A binder at this site on the S1 motif domain-containing protein from Streptomyces has to cover exposed phenylalanines and a patch of valines and prolines while accommodating the polar and charged groups between them. Burying the nonpolar surfaces is generally favorable, but a polar group that loses its water needs another partner.

Target sequence: MTHAESWQKAKDRYPVGSTARGVVKARFNFGVFLELEEAPAVKGFVDVVSYNPGDPGSETPAPLPEVGETVEGTVVSLVDRDQQIRLQVGPPPWEGRPRTE

Starting antibody Fv: VH: QVQLVQSGAEVKKPGSSVKVSCKASGGSFSRSVISWVRQAPGQGLEYLGYIYVIRGYTNYNEKFKGRVTITADKSTSTAYMELSSLRSEDTAVYYCARDDYDYNYYYGGMAVWGQGTMVTVSS VL: DVVMTQSPLSLPVTLGQPASISCRSSQSLQFDNGNDLLNWFQQRPGQSPRRLIYKASNRASGVPDRFSGSGSGTDFTLKISRVEAEDVGVYYCMQDVFQPVTFGQGTKLEIK

Modelled complex:
Amino acid sequence: MTHAESWQKAKDRYPVGSTARGVVKARFNFGVFLELEEAPAVKGFVDVVSYNPGDPGSETPAPLPEVGETVEGTVVSLVDRDQQIRLQVGPPPWEGRPRTE
Amino acid sequence: QVQLVQSGAEVKKPGSSVKVSCKASGGSFSRSVISWVRQAPGQGLEYLGYIYVIRGYTNYNEKFKGRVTITADKSTSTAYMELSSLRSEDTAVYYCARDDYDYNYYYGGMAVWGQGTMVTVSS
Amino acid sequence: DVVMTQSPLSLPVTLGQPASISCRSSQSLQFDNGNDLLNWFQQRPGQSPRRLIYKASNRASGVPDRFSGSGSGTDFTLKISRVEAEDVGVYYCMQDVFQPVTFGQGTKLEIK
């Protein structure tokens, strides 16, 4: 199966608004890449500002998960340029996105 | 145009603390990643830590063993770095540096630098 | 910590001649397919650092096209095609992939 076919199948499986679950395969300063359960050939990604599990009211943001941890989140973007499925874990930060465009 | 203006030079005694401010203008401060880097006289650059302003998410260089605290005040568009338990080897120019993150993807760091703040630690 | 090693540490160059600075990292800086998070900075005498190159090969805004970056994985190069007097200063590579963020030792470029 080609990369393009894998990407299309992943988009069909993980539409925006759906739930995705995966295992952290790489952890960087800006976020984590996941191997998704139902599309392991395609990268899931949670950036550091989208990782907001549990805790609400917390005065301290949760640290990014470690390699090998399982993460579950909501699909918020399907990024064709990078062939990535972007997730939000927990409530989104500041509704309306922080950009000032 | 994005600009960073830092507080003025400081002379400190060993064992005390210093708090350097970094006031940002231009762009969206909430979307800023503010990093702190120091440079001892005649030496290279050394990372202290950073803050993602939007969530107050920080990372620190463990070399400093909890001596560094980085904060941000969105109402004044100002970031702060406090270094405690000062030693003579902390004598350096302290820089803040800024980049805006792309909430779709983080691509860079330290795009714009402040003018630097000299901190001299002497007995 | 990821170690960033620059070579040479001192680089005397004749005006108008090319210059090349090597940076090697102790770990791969590739974070995504074809993307390496390696930056180059210039610090002119008495000034703050200035970003020249981001993501290994992208020139920052306002940087002259005589500066170019290349490399991937662990080996990176900054090139100046024709050195000018204003290029005097210290050049640093930096990785921002892993904590702590680390810089190379610096390469001092001088006009001889």

Every structure described here was modeled, and every effect on binding is a computed estimate that no experiment has checked. Numbering is sequential along each chain and follows no antibody scheme. Binder residues are marked heavy or light, and all others belong to the target.

In the starting design, the first lead, heavy CDR-H2 lay against target V48, V49 and P61, while CDR-H3 reached F30, F45 and R86. The light chain gathered around target F28, N29 and F30.

## Variant 1: heavy Y57T

Heavy Y57 rested against target V48 and P61. Replacing it with threonine was predicted to be severely damaging. No reliable binding pose emerged, but threonine was probably too short to cover the surface beneath the ring.

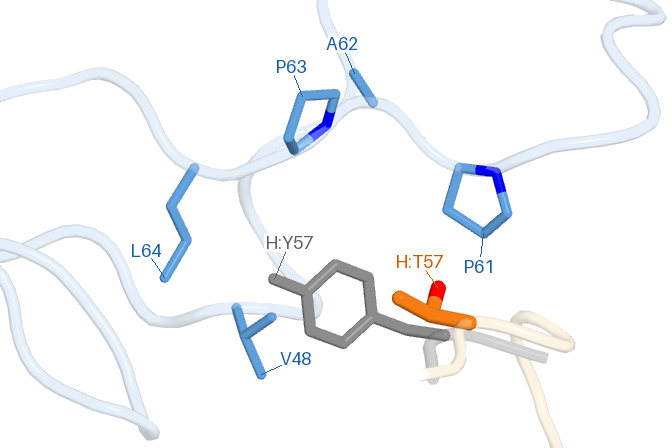
Heavy Y57T is overlaid on the earlier pose near target V48, P61 and P63, with the old side chain gray, the new one orange and target residues blue. Each close-up shows one of several predicted models, with close polar atoms joined by dashes; only those that persist from model to model count as bonds in the text.

## Variant 2: heavy Y52F + light V97A

Heavy Y52 touched target V48 and V49, while light V97 contacted F28 and shared a backbone hydrogen bond with N29. The pair was inferior by the score. Without a dependable pose, the effects of removing the hydroxyl and trimming the valine could not be separated.

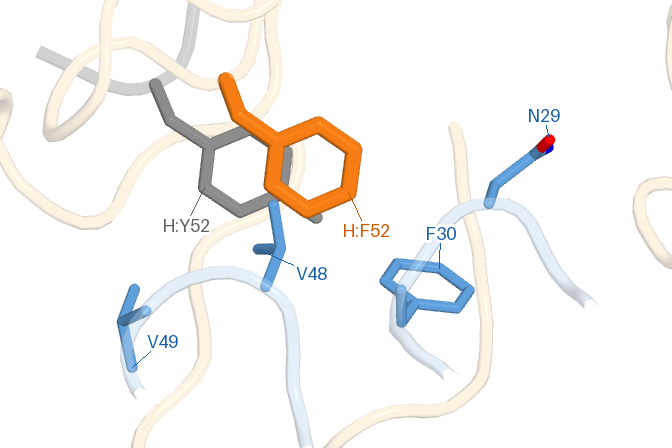
Heavy Y52F is shown with target N29, F30, V48 and V49.

## Variant 3: heavy Y103G + light F31D

Heavy Y103 only grazed target D47, whereas light F31 lay against F28 and F30. These mutations were expected to hurt greatly, and the complex could not be modeled with confidence. Glycine may have loosened CDR-H3, or aspartate may have replaced the aromatic contact poorly in this setting.

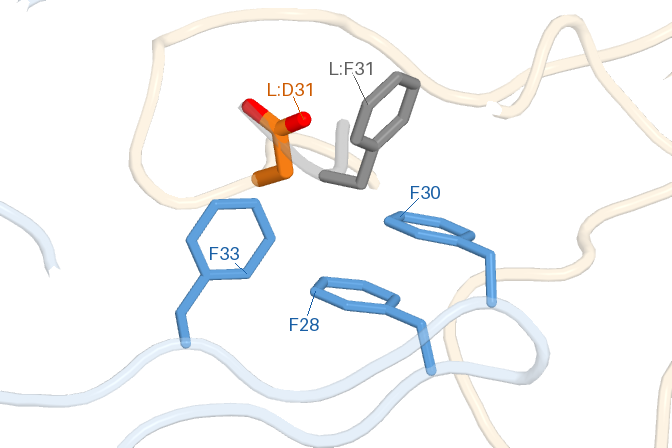
Light F31D appears beside target F28, F30 and F33.

## Variant 4: light V97M + light F98Q

Both original residues touched target F28, and light V97 also made the backbone bond to N29. The variant was far inferior by the score. Its pose was uncertain, though a longer methionine and a polar glutamine plausibly disturbed the nonpolar fit around F28.

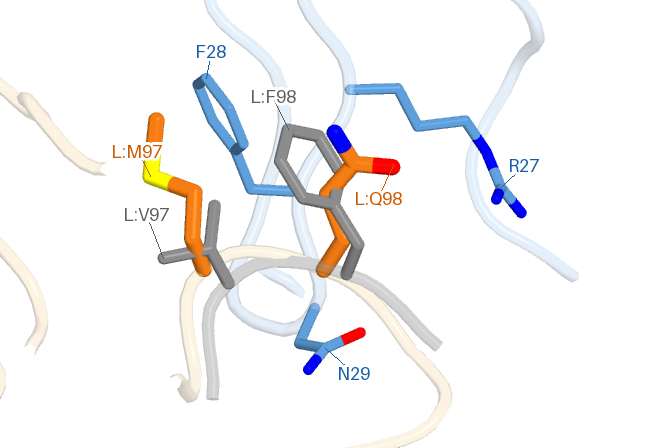
Light V97M + light F98Q are overlaid on the earlier pose beside target R27, F28 and N29.

## Variant 5: heavy R55E

Heavy R55 lay along target V49, P61 and P93. Reversing its charge was predicted to be highly damaging, and no trustworthy pose resulted. Glutamate probably lacked the reach for this packing, and it cannot donate hydrogen bonds to backbone carbonyls as arginine can.

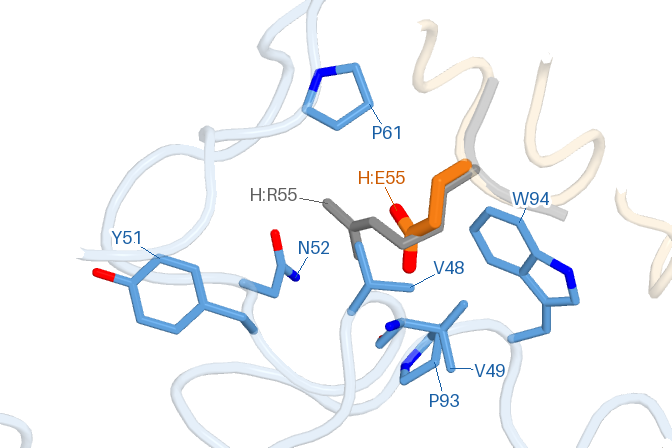
Heavy R55E is overlaid on the earlier pose among target V49, Y51, P61 and P93.

## Variant 6: heavy Y103D + heavy Y105Q

Heavy Y103 made marginal contact with target D47, and heavy Y105 leaned on F45 and R86. Changing both was expected to hurt badly. The pose was unresolved, leaving lost ring packing and repulsion from target D47 as possible causes.

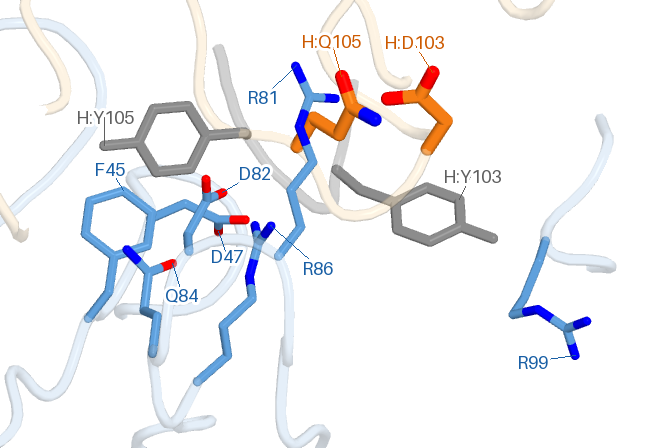
Heavy Y103D + heavy Y105Q are shown near target F45, D47, R81 and R86.

## Variant 7: heavy Y106P

Heavy Y106 touched target F30. Proline here was predicted to be advantageous, and the variant became the current lead. Heavy P106 sat against target F45 and D47, heavy Y105 reached R81, and heavy Y50 added packing and a hydrogen bond with N29. Light D96 lost a hydrogen bond to N29, keeping the one from its backbone. Proline restricts the backbone and may have favored a better-fitting CDR-H3 shape.

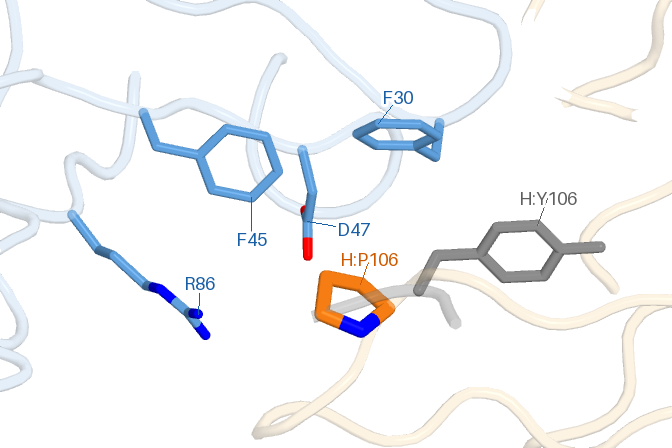
Heavy Y106P is shown with target F30, F45, D47 and R86.

## Variant 8: heavy S28D + light V97A

Heavy S28 had no persistent target contact, while light V97 touched F28 and bonded to the N29 backbone. The pair was predicted to be tolerated, with essentially no change, and was not carried forward. Heavy D28 found no steady partner. Light A97 lost the F28 contact but kept the backbone bond, which needs no particular side chain.

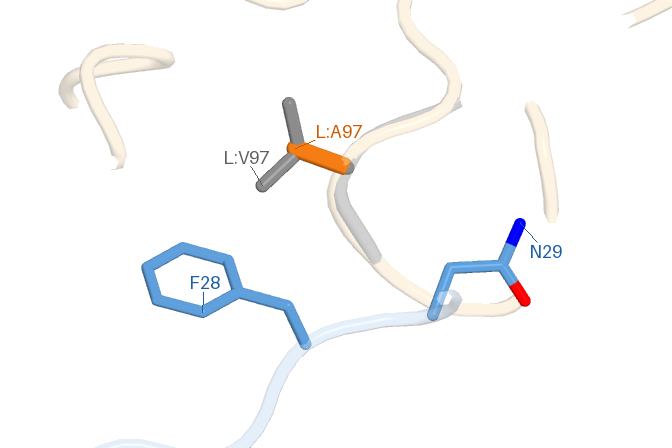
Light V97A appears beside target F28 and N29.

## Variant 9: light D32P + light D96N

Light D32 formed a salt bridge with target K43 but sat near the like-charged D82, and the light D96 backbone bonded to N29. By the score, this variant was far inferior to the current lead. Light P32 touched F33 and K43, light N96 kept the backbone bond, and heavy Y105 lost R81. Losing the salt bridge or the charge at light 96 may have mattered, but neither was isolated.

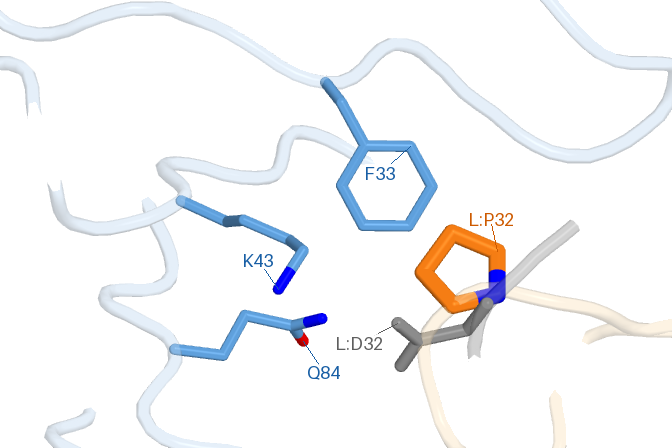
Light D32P is shown with target F33, K43 and Q84.

## Variant 10: light F31D + light D32P

In the current lead, light F31 contacted target F28, F30 and F33, and light D32 paired with K43 near D82. The combination was superior by the score and became the current lead, retaining heavy Y106P.

Light D31 still touched F28, and light P32 lay against F28 and F33. Light N33 gained a hydrogen bond to Q84 and light V97 reached F30, although heavy Y50 and light Q99 lost hydrogen bonds to N29. Proline may have taken over some of the phenylalanine's packing while removing a charge near D82. Each mutation had appeared in a much inferior pair, suggesting that their value depended on context.

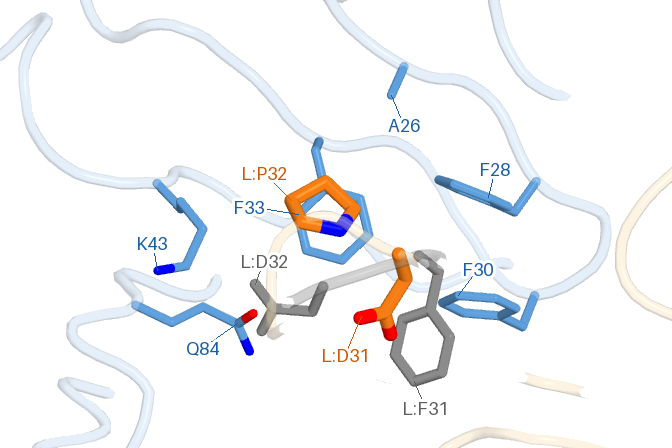
Light F31D + light D32P are shown among target F28, F30, F33, K43 and Q84.

## Variant 11: heavy Y57W + light P32Y

Heavy Y57 covered target V48, P61 and P63, and light P32 touched F28 and F33. Enlarging both was predicted to be very damaging. Heavy W57 kept only V48, light Y32 left F28 to contact K25, A26, F33 and K43, and heavy I54 lost W94. The bigger rings apparently fitted these surfaces less well, though either could have been responsible.

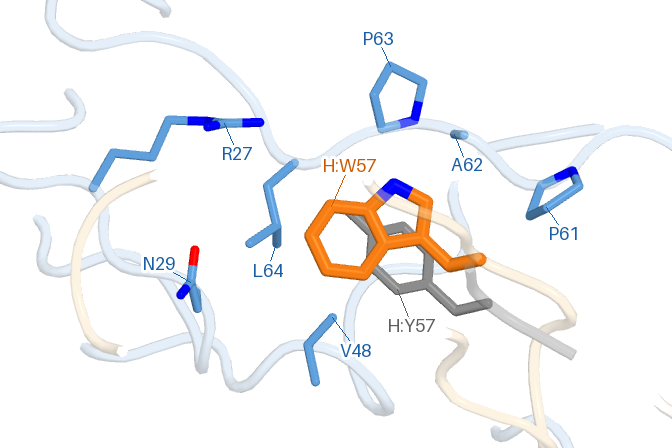
Heavy Y57W appears near target V48, P61 and P63.

## Variant 12: heavy Y107D + light N33K

Heavy Y107 rested on target F30, while light N33 touched D82 and hydrogen-bonded to Q84. This pair was expected to hurt substantially. Light K33 traded the Q84 bond for F33 packing and a salt bridge with D82, but approached the positive R86. Heavy D107 had no stable contact, heavy Y101 lost D47, and heavy P106 shifted from F45 to F30. The new salt bridge seemingly could not offset the repulsion and CDR-H3 disruption.

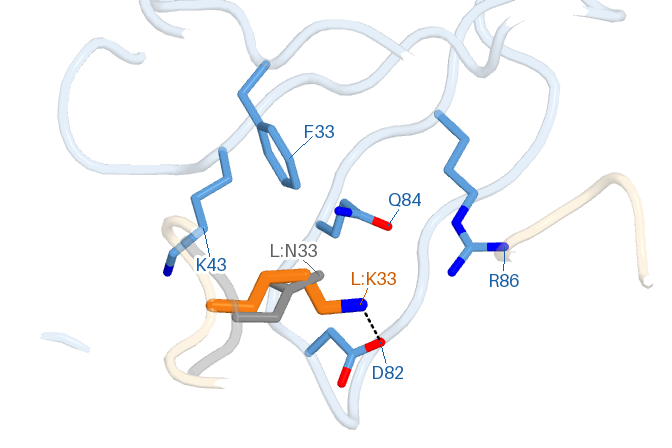
Light N33K is shown with target F33, D82, Q84 and R86.

## Variant 13: heavy Y52R + light P32L

Heavy Y52 lay on target V48 and V49, and light P32 on F28 and F33. The result was markedly inferior by the score. Heavy R52 still touched both valines, while light L32 exchanged F28 for A26. Heavy Y103 moved its packing from R86 to W94, light N33 gained F33, and light V97 lost F30. These shifts did not clearly explain so large a drop, though a charge against the valines may have been costly.

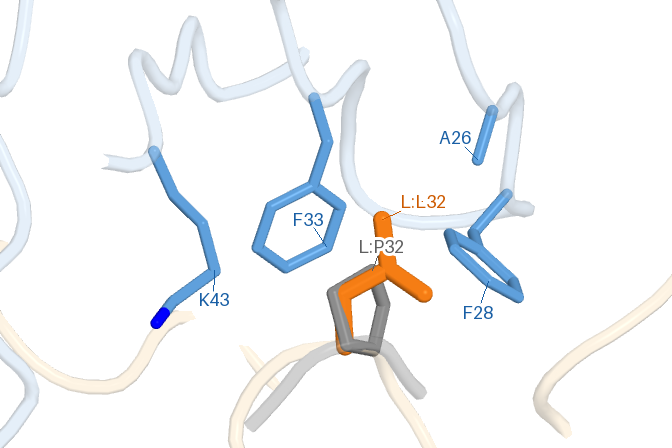
Light P32L appears beside target A26, F28, F33 and K43.

## Variant 14: heavy S28D + light V97A

Heavy S28 still lacked a steady partner, while light V97 now touched both target F28 and F30 and kept its N29 backbone bond. In this background the pair was expected to help, and it became the current lead.

Heavy D28 formed a salt bridge with target R97, and light A97 retained F28 and the backbone bond. Light D31 picked up F30, and heavy Y50 regained its hydrogen bonds to N29. The salt bridge and the retained F28 contact, both absent in variant 8, may explain the different outcome.

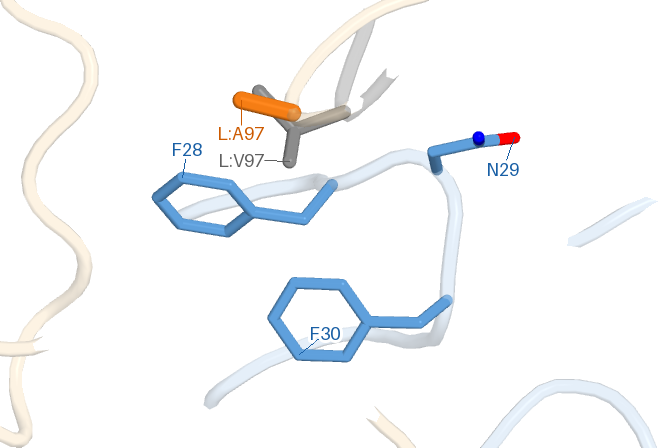
Light V97A is shown with target F28, N29 and F30.

## Variant 15: heavy Y103T + light P32T

Heavy Y103 lay against target R86 and W94 and bonded to R86 through its own backbone, while light P32 touched F28 and F33. The threonines were predicted to be damaging and were not kept. Heavy T103 retained only the backbone bond, and light T32 exchanged F28 for K43. Heavy Y101 lost D47 and light A97 lost F28, although heavy Y57 gained P63. Reduced packing was the likely cost.

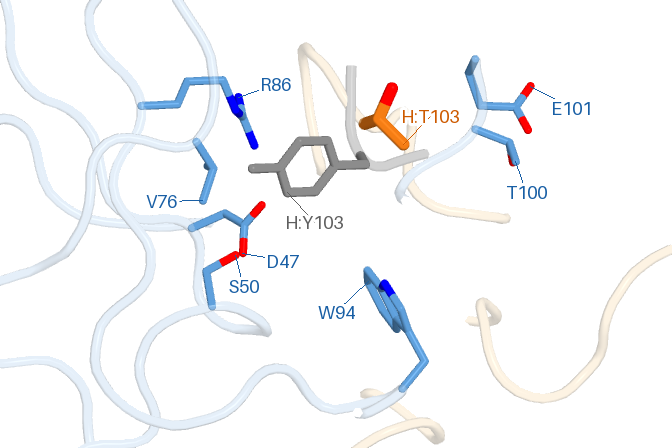
Heavy Y103T appears near target D47, R86 and W94.

## What the target wants from a binder

Variant 14 was the best design overall, far superior to the start by the score and modeled with a confident interface. It carried heavy S28D + heavy Y106P + light F31D + light D32P + light V97A.

Final design: VH: QVQLVQSGAEVKKPGSSVKVSCKASGGDFSRSVISWVRQAPGQGLEYLGYIYVIRGYTNYNEKFKGRVTITADKSTSTAYMELSSLRSEDTAVYYCARDDYDYNYPYGGMAVWGQGTMVTVSS VL: DVVMTQSPLSLPVTLGQPASISCRSSQSLQDPNGNDLLNWFQQRPGQSPRRLIYKASNRASGVPDRFSGSGSGTDFTLKISRVEAEDVGVYYCMQDAFQPVTFGQGTKLEIK

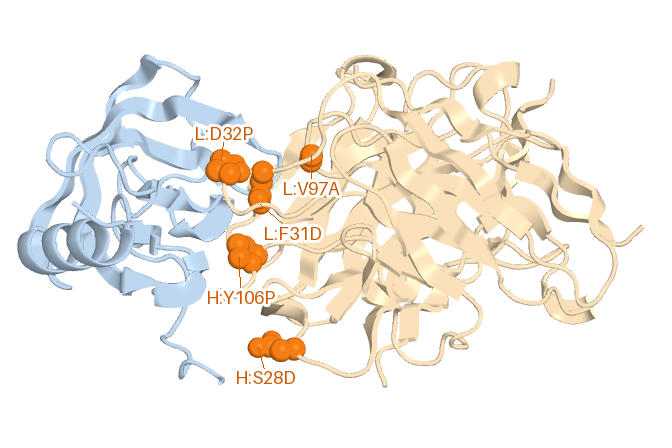
The whole final complex is shown with the target pale blue, the binder pale orange and side chains that differ from the start as orange spheres.

The predictions favored tyrosine at heavy 57 and arginine at heavy 55 over the target's V48, V49 and P61 patch, where the arginine also hydrogen-bonded to the backbone of V48, Y51 and A62 in the final model. They also favored proline at heavy 106, against F45 and D47. These preferences had the clearest support, because each position was mutated alone.

Paired mutations gave less certain support for aromatic rings at heavy 52, 103, 105 and 107 and light 98. Around the target's phenylalanines, the favored arrangement was compact: light D31 with light P32, light A97, and a neutral light N33 bonding to Q84. Target N29 was held by hydrogen bonds from heavy Y50 and light CDR-L3, and an acid at heavy 28 could reach R97.

The predictions argued against shrinking heavy 57, reversing the charge at heavy 55, or swapping those aromatic rings for smaller polar groups. Pairs that put bulk at light 32 or a positive charge at light 33 or heavy 52 also fared poorly. Such verdicts depended on context, so a mutation rejected in one pair or background may deserve another look once its surroundings change.